User: How can a binder grip a site where greasy side chains lie among charged groups and exposed backbone? My target is small ribosomal subunit protein uS19c, and my binder is a nanobody.

Target sequence: MTRSLKKNPFVANHLLRKIEKLNKKAEKEIIVTWSRASTIIPTMIGHTIAIHNGREHLPIYITDRMVGHKLGEFAPTLNFRGHAKNDNKSRR

Starting binder: QVQLVESGGGLVQPGGSLRLSCAASGFTFSSDVVKTMGWFRQAPGQGLEAVAAIVIIVGDTYYADSVKGRFTISRDNSKNTLYLQMNSLRAEDTAVYYCAAVVIIITGPIRPEKYWGQGTLVTVSS

Backbone model:
Amino acid sequence: MTRSLKKNPFVANHLLRKIEKLNKKAEKEIIVTWSRASTIIPTMIGHTIAIHNGREHLPIYITDRMVGHKLGEFAPTLNFRGHAKNDNKSRR
Amino acid sequence: QVQLVESGGGLVQPGGSLRLSCAASGFTFSSDVVKTMGWFRQAPGQGLEAVAAIVIIVGDTYYADSVKGRFTISRDNSKNTLYLQMNSLRAEDTAVYYCAAVVIIITGPIRPEKYWGQGTLVTVSS
């Protein structure tokens, strides 16, 4: 398992403080955030973070394979598709 | 091929209860693929509203404020089925309810995949 931490990854301050607080208490609660741009860091592993996707918060469980990615990558907008099942509908 | 099939909708009086089911096929709840599933609803003339979500592997739940304390999301991994227990129903809960899944494939490039069911109608009326 190879893990590369960025020297200075962006993590929103409220998210960092919440993670640190929960880790010290050894308690779990769902962390709610709008910060799609925050990078997943190792101290987040094992937490459930509800990430805003533009419409709602999607709760996502953080695994070690996600470290280094941004939270927003795991919270896609859930588009309803009545008749079409094809993911190739028009791009911008 | 992933399929989500909802059932359990119907007509119920205000204050009543219903339990919705969503049977999943094409993946299992016990696989190592990270999954969040949930219920959405669309009332006549309205946009789609998130109702409740559950992280399948750990069971953490998240609810819209409008349904907290009245609705309970759960799953049965052995039946590959998601549930929504709806209590104390109100007229404003009338909608088509959709099951949805976000499946995150982590064994290669990370790709979220999104799936929807066809919907089940819930009508709350006297």

Model: It has to cover nonpolar surface without crowding it or leaving buried polar groups unpaired. Every structure and binding effect here is a computed estimate, presumably reasonable, and none is measured. Numbering runs sequentially along each chain, with no antibody scheme, and each step mutates the best design so far and is compared with it.

User: The binder's Lys114, in CDR3, touches target Pro76 and Leu78 and hydrogen-bonds to the Thr77 backbone. Would it bind better or worse with methionine in place of Lys114?

Model: Neither, predicted binding is similar, so lysine stays. Methionine keeps the nonpolar contacts but drops the hydrogen bond, and binder Val102 loses touch with target Leu78. The bond seems to contribute little.

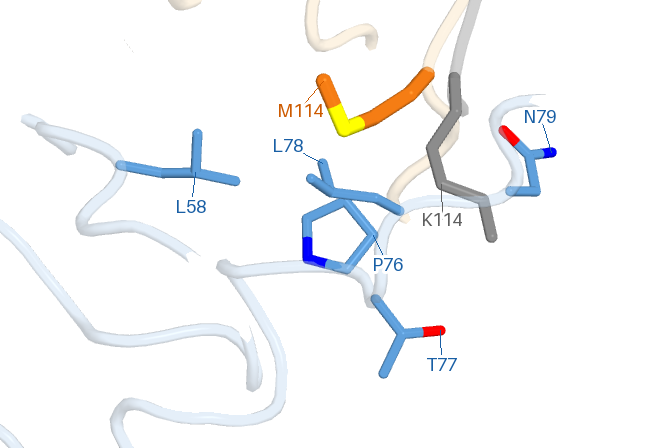
Methionine in place of Lys114 near target Pro76, Thr77 and Leu78, with the old side chain gray, the new one orange and target residues blue. Only one of the repeated predictions is pictured each time, with dashes for its possible hydrogen bonds; the text follows the consensus of the predictions, so the two can differ.

User: Val55, in CDR2, rests against target Pro59. Does tyrosine in place of Val55 sacrifice binding strength?

Model: Yes, a great deal of predicted strength is sacrificed. No reliable binding arrangement emerges, perhaps because an aromatic ring cannot fit where the small valine sits.

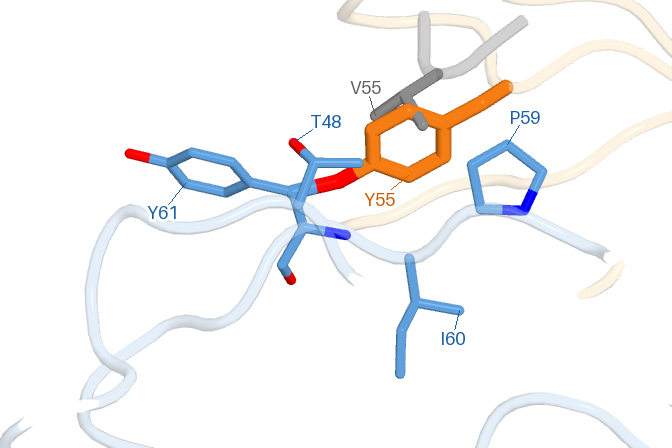
Tyrosine in place of Val55, near target Pro59 and Tyr61.

User: Ile106, in CDR3, lies against target Arg65. Would ordering tyrosine in place of Ile106 give me a better binder?

Model: No, a far worse one is predicted, with no trustworthy placement on the target. Rings can stack on arginine, but this one may be too bulky beside the target's helix.

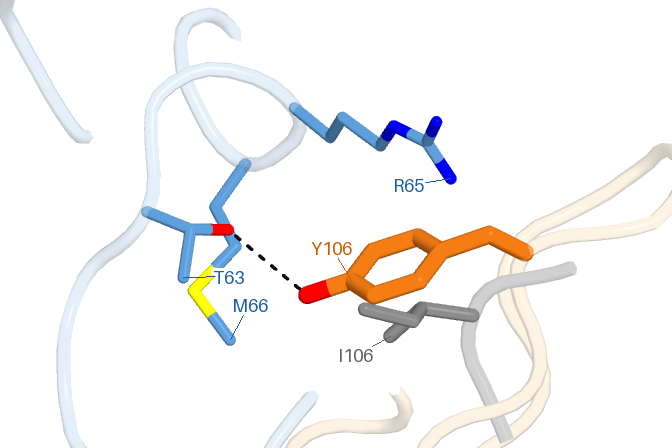
Tyrosine in place of Ile106, near target Arg65 and Met66.

User: Ile110, also in CDR3, contacts target His69 and Phe74. Is binding lost with threonine in place of Ile110?

Model: Yes, predicted binding declines sharply, and the complex becomes uncertain. Threonine branches like isoleucine but is smaller and polar, so it probably covers those rings poorly.

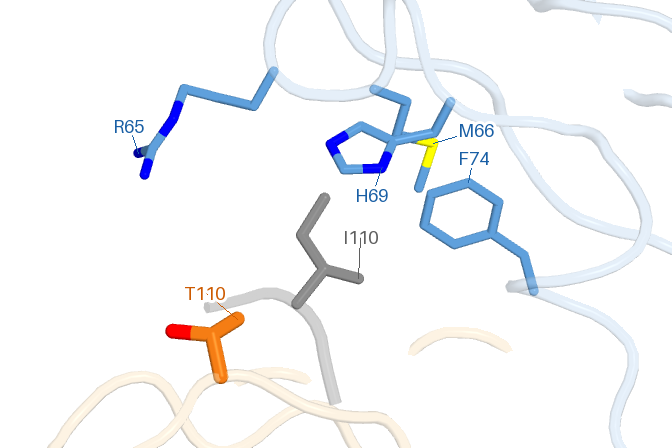
Threonine in place of Ile110, overlaid on the earlier pose near target His69 and Phe74.

User: Asp60, in CDR2, touches target Ile30 and Thr48 and hydrogen-bonds to the latter. Would binding be better or worse with leucine in place of Asp60?

Model: Far worse, the prediction suggests, and the binder finds no convincing position. Leucine has a similar shape but no side-chain oxygen, so the missing hydrogen bond is a plausible cause.

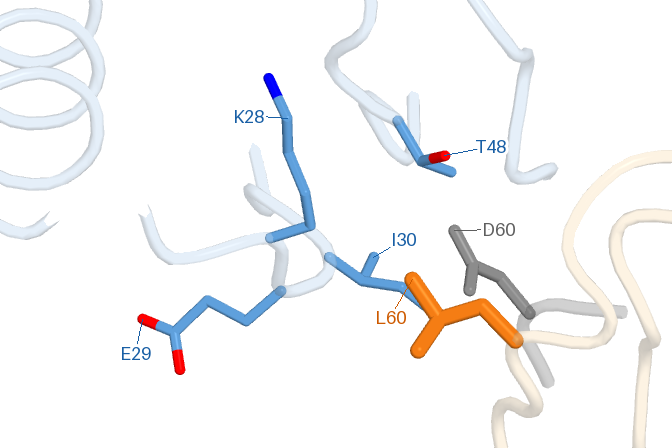
Leucine in place of Asp60, near target Ile30 and Thr48.

User: Tyr62, in CDR2, spans target Ile30, Val32, Ala50, His57 and Pro59. Does arginine in place of Tyr62 sacrifice strength?

Model: Yes, modelled strength falls, and the new contacts cannot be assigned reliably. A flexible, charged chain is probably a poor substitute for a broad ring on this mostly nonpolar patch.

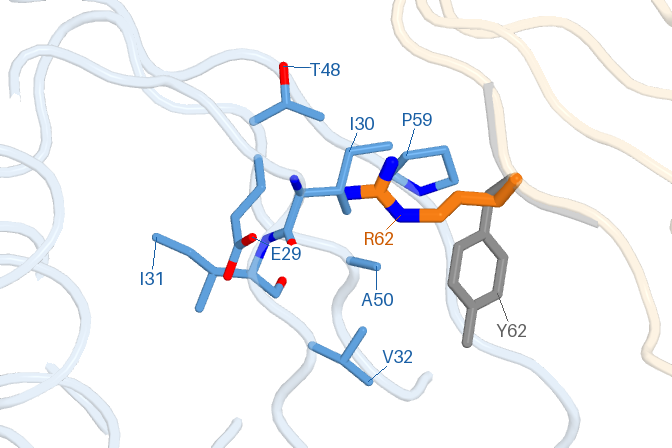
Arginine in place of Tyr62, overlaid on the earlier pose near target Ile30, Val32 and Pro59.

User: Back to Ile110, against target His69 and Phe74: would ordering glutamate in place of Ile110 get me a better binder?

Model: No, expect a much worse one, without a dependable bound structure. Burying a charge against phenylalanine likely costs more than any pairing with histidine could repay.

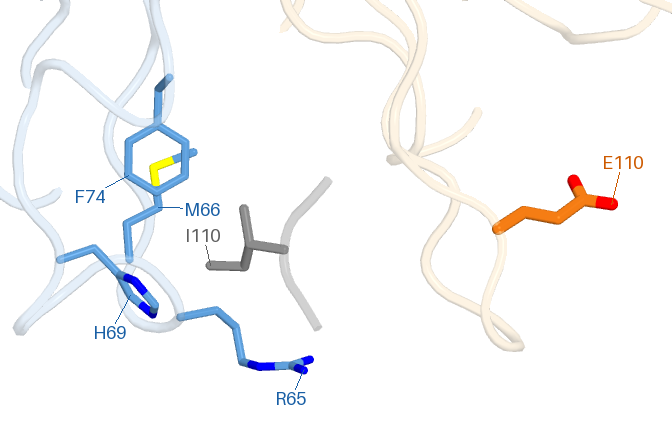
Glutamate in place of Ile110, overlaid on the earlier pose near target His69 and Phe74.

User: Ile57, in CDR2, touches target Tyr61, while Val102, in CDR3, touches target Leu58, Pro76 and Leu78. Is binding lost with valine in place of Ile57 together with leucine in place of Val102?

Model: No, predicted binding is gained, and this becomes the best design so far. Val57 still meets target Tyr61, while Leu102 retains only target Pro76. These contacts don't explain the gain, and neither mutation can be credited alone.

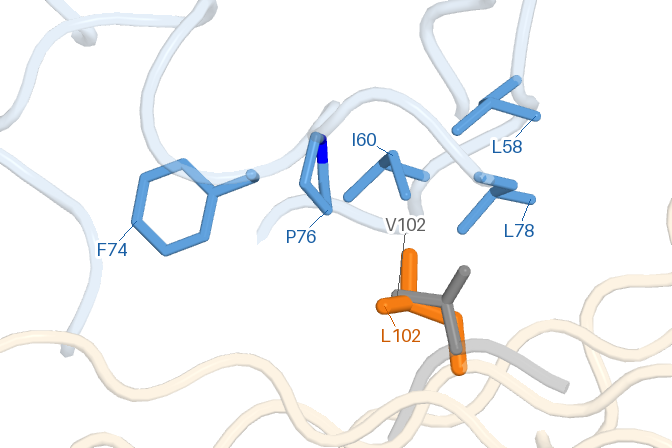
Leucine in place of Val102, near target Leu58, Pro76 and Leu78.

User: Ile110 still sits against target His69 and Phe74. Would this design bind better or worse with leucine in place of Ile110?

Model: Much worse, by prediction, with no settled binding geometry. Leucine is about as greasy and just as large, so together with threonine and glutamate it suggests that this spot needs both isoleucine's shape and its nonpolar character.

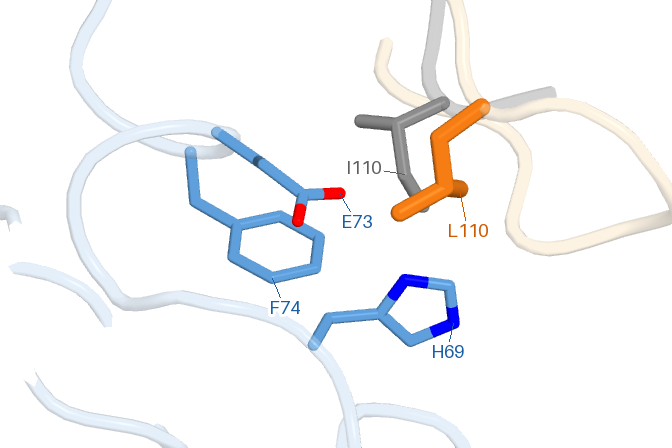
Leucine in place of Ile110, near target His69, Glu73 and Phe74.

User: Does tryptophan in place of Asp60, the hydrogen-bond partner of target Thr48 and neighbor of target Ile30, sacrifice strength?

Model: Yes, computed strength drops steeply, and the binder's placement is unclear. As with leucine, extra nonpolar surface apparently cannot replace a small hydrogen-bond acceptor.

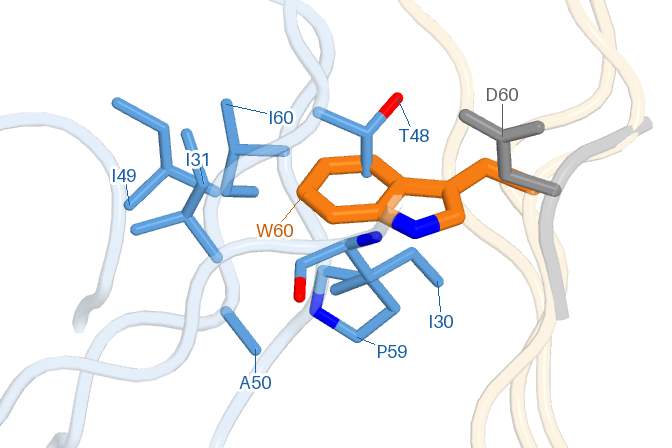
Tryptophan in place of Asp60, overlaid on the earlier pose near target Ile30 and Thr48.

User: The binder's Leu102 leans on target Pro76. Would ordering methionine in place of Leu102 improve on what I have?

Model: No, it gives a far worse predicted binder and no credible complex. Valine and leucine are both branched, and the longer, floppier methionine may fill this space less well.

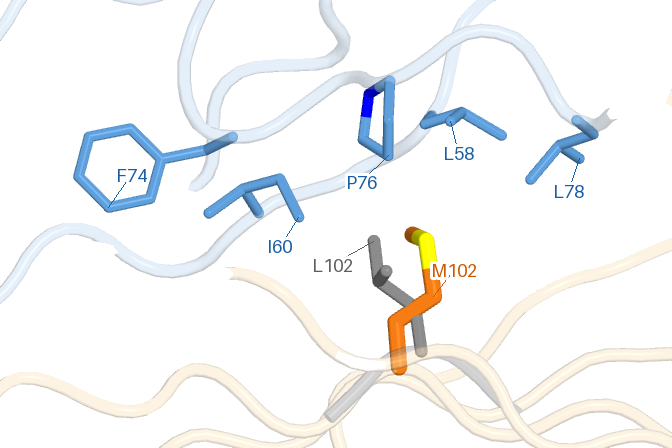
Methionine in place of Leu102, near target Leu58, Pro76 and Leu78.

User: Lys114 now touches target Leu78 and hydrogen-bonds to the Thr77 backbone. Is binding lost with methionine in place of Lys114 in this design?

Model: No, it is predicted to improve, and Met114 is carried forward. Methionine keeps the Leu78 contact without the hydrogen bond. The same mutation is neutral in the starting design, so its value seems to depend on the changes at binder positions 57 and 102, though the contacts don't show how.

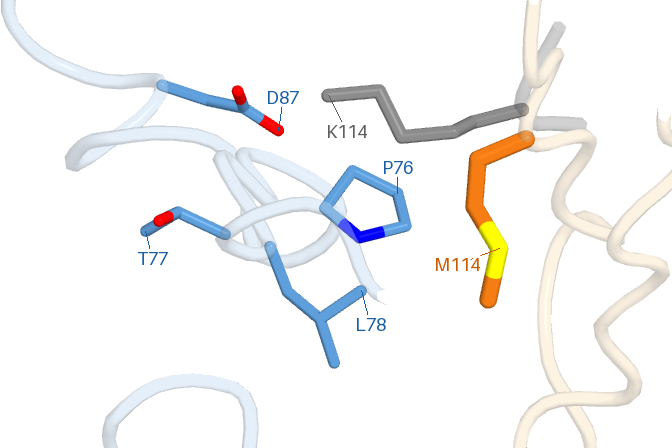
Methionine in place of Lys114, near target Pro76, Thr77 and Leu78.

User: Would binding be better or worse with leucine in place of Ile106, which contacts target Arg65?

Model: Neither, it is expected to be similar, so isoleucine stays. Leucine reaches target Met66 as well as Arg65. Unlike position 110, this position seems to accept either branching pattern.

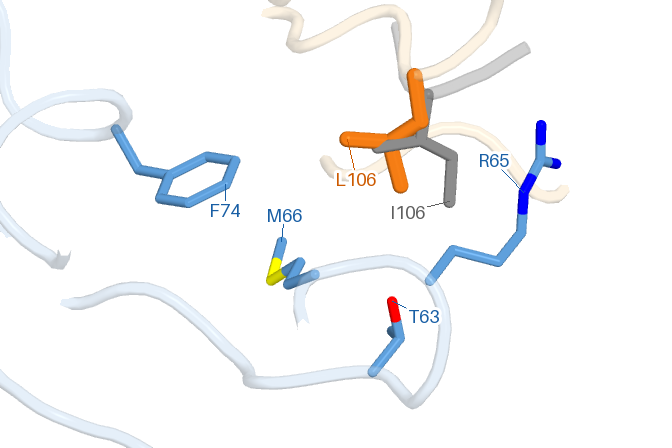
Leucine in place of Ile106, near target Arg65 and Met66.

User: With Met114 present, does methionine in place of Leu102, still against target Pro76, sacrifice strength?

Model: Yes, the predicted loss is again large. Methionine trades target Pro76 for Ile60. The backbone hydrogen bond between binder Ala50 and target Glu56 disappears, as does the contact between binder Tyr62 and target Val32. A poor local fit may be shifting the wider interface.

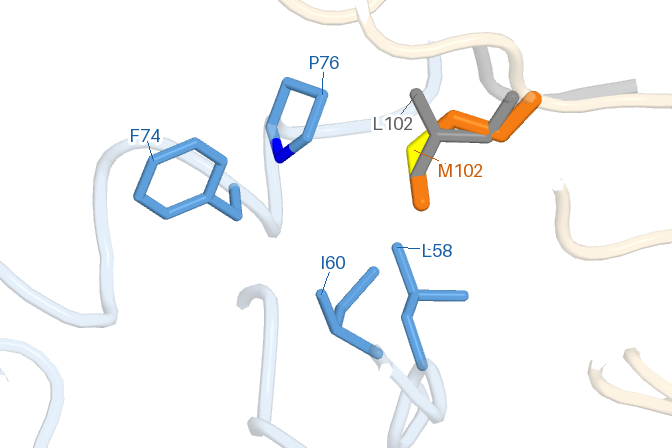
Methionine in place of Leu102, near target Ile60, Phe74 and Pro76.

User: Ile106 rests on the target's positively charged Arg65. Would ordering aspartate in place of Ile106 give me a better binder?

Model: No, the prediction is a far worse one. Aspartate makes a backbone hydrogen bond with Arg65 but no salt bridge. Binder Leu102 and Ile110 pick up target Ile60 and Met66 respectively, while binder Ala50 loses its bond to target Glu56. Position 106 probably serves to lay a medium-sized aliphatic group along arginine's hydrocarbon stem.

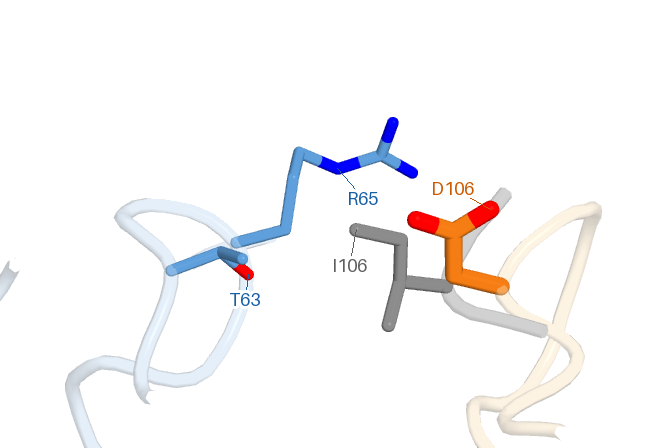
Aspartate in place of Ile106, near target Thr63 and Arg65.

User: The binder's Met114 touches target Leu78. Is binding lost with valine in place of Met114?

Model: No, modelled binding is preserved, and methionine stays. Valine also reaches Leu78, although binder Ala50 loses its bond to target Glu56 and binder Tyr62 leaves target Ile30. A smaller nonpolar group apparently suffices here.

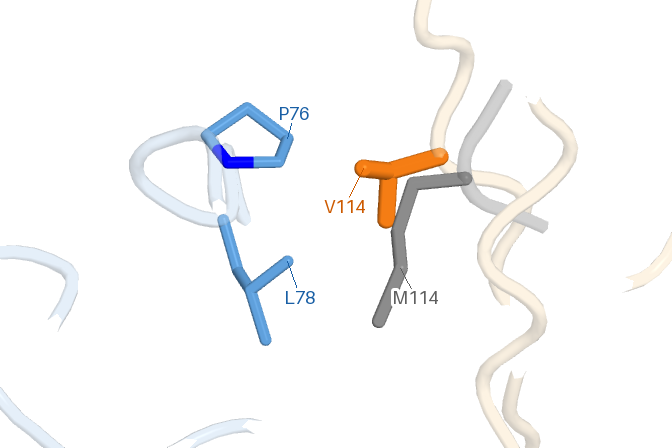
Valine in place of Met114, near target Pro76 and Leu78.

User: Thr36, in CDR1, touches target Pro59 and hydrogen-bonds to its backbone. Would binding be better or worse with isoleucine in place of Thr36?

Model: Far worse, according to the prediction. Isoleucine contacts target Leu58, Pro59 and Ile60 but cannot make the bond. Binder Asp60 also stops nestling against target Ile30 and Thr48, and binder Tyr62 leaves target Val32. Covering a backbone carbonyl without giving it a partner is the likely cost.

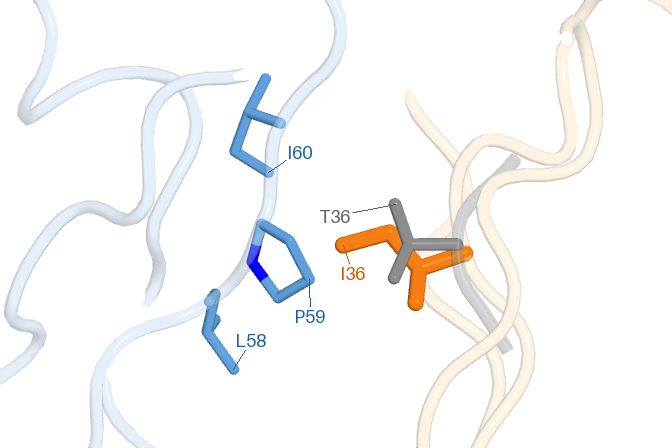
Isoleucine in place of Thr36, near target Leu58, Pro59 and Ile60.

User: Does tryptophan in place of Thr36, at that same contact with target Pro59, sacrifice strength?

Model: Yes, expected strength falls heavily, and no clear docking remains. Tryptophan can donate a hydrogen bond, but its bulk probably prevents it from standing in for the small hydroxyl.

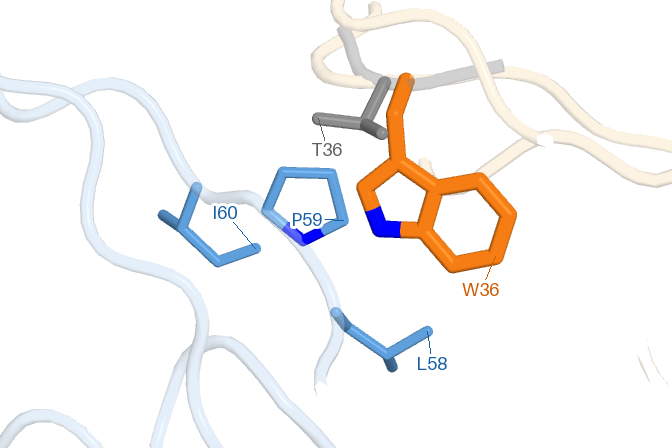
Tryptophan in place of Thr36, near target Leu58, Pro59 and Ile60.

User: Lys35, in CDR1, has no consistent contact with the target. Would ordering isoleucine in place of Lys35 give me a better binder?

Model: Yes, a better binder is predicted, and the mutation is kept. Isoleucine makes no lasting target contact either, so contacts don't explain it. It might steady the loop that carries binder Val34 and Thr36.

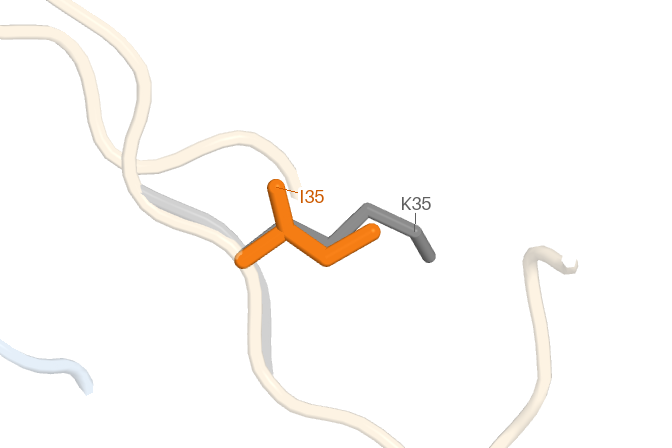
Isoleucine in place of Lys35, with no target residue close enough to draw.

User: Which design comes out best overall?

Model: The one with isoleucine in place of Lys35, valine in place of Ile57, leucine in place of Val102 and methionine in place of Lys114. It is predicted to bind far better than the start, with a confidently modelled interface that includes a salt bridge from binder Asp32 to target Arg65.

Final binder: QVQLVESGGGLVQPGGSLRLSCAASGFTFSSDVVITMGWFRQAPGQGLEAVAAIVIVVGDTYYADSVKGRFTISRDNSKNTLYLQMNSLRAEDTAVYYCAALVIIITGPIRPEMYWGQGTLVTVSS

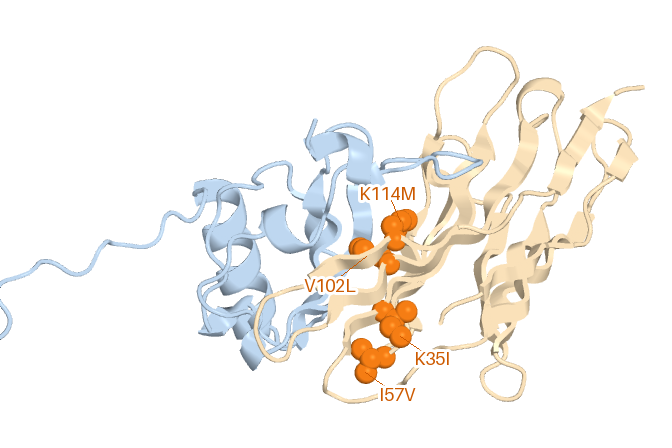
The whole final complex, with the target pale blue, the binder pale orange and the side chains that differ from the start as orange spheres.

User: What does this target want from a binder?

Model: The predictions favor closely fitted nonpolar side chains around small polar anchors. Along the target's strands, those anchors are binder Thr36, bonding to the backbone of target Pro59, and binder Asp60, bonding to target Thr48. Beside them, the binder's compact Val55 and aromatic Tyr62 cover the surface around that proline.

In CDR3, they favor isoleucine at 110 against target His69 and Phe74, isoleucine or leucine at 106 against target Arg65, and a branched residue at 102 against target Pro76. With binder Val57 and Leu102 present, methionine or valine suits 114, against target Leu78. Isoleucine is favored over lysine at 35, off the contact surface. The binder's Ile104 and framework residues Phe40, Tyr98 and Trp116 also cover nonpolar surface, though no step tests them.

The predictions disfavor greasy replacements for the polar anchors, tyrosine at 55 or 106, methionine at 102, charge at 62, 106 or 110, and even leucine or threonine at 110.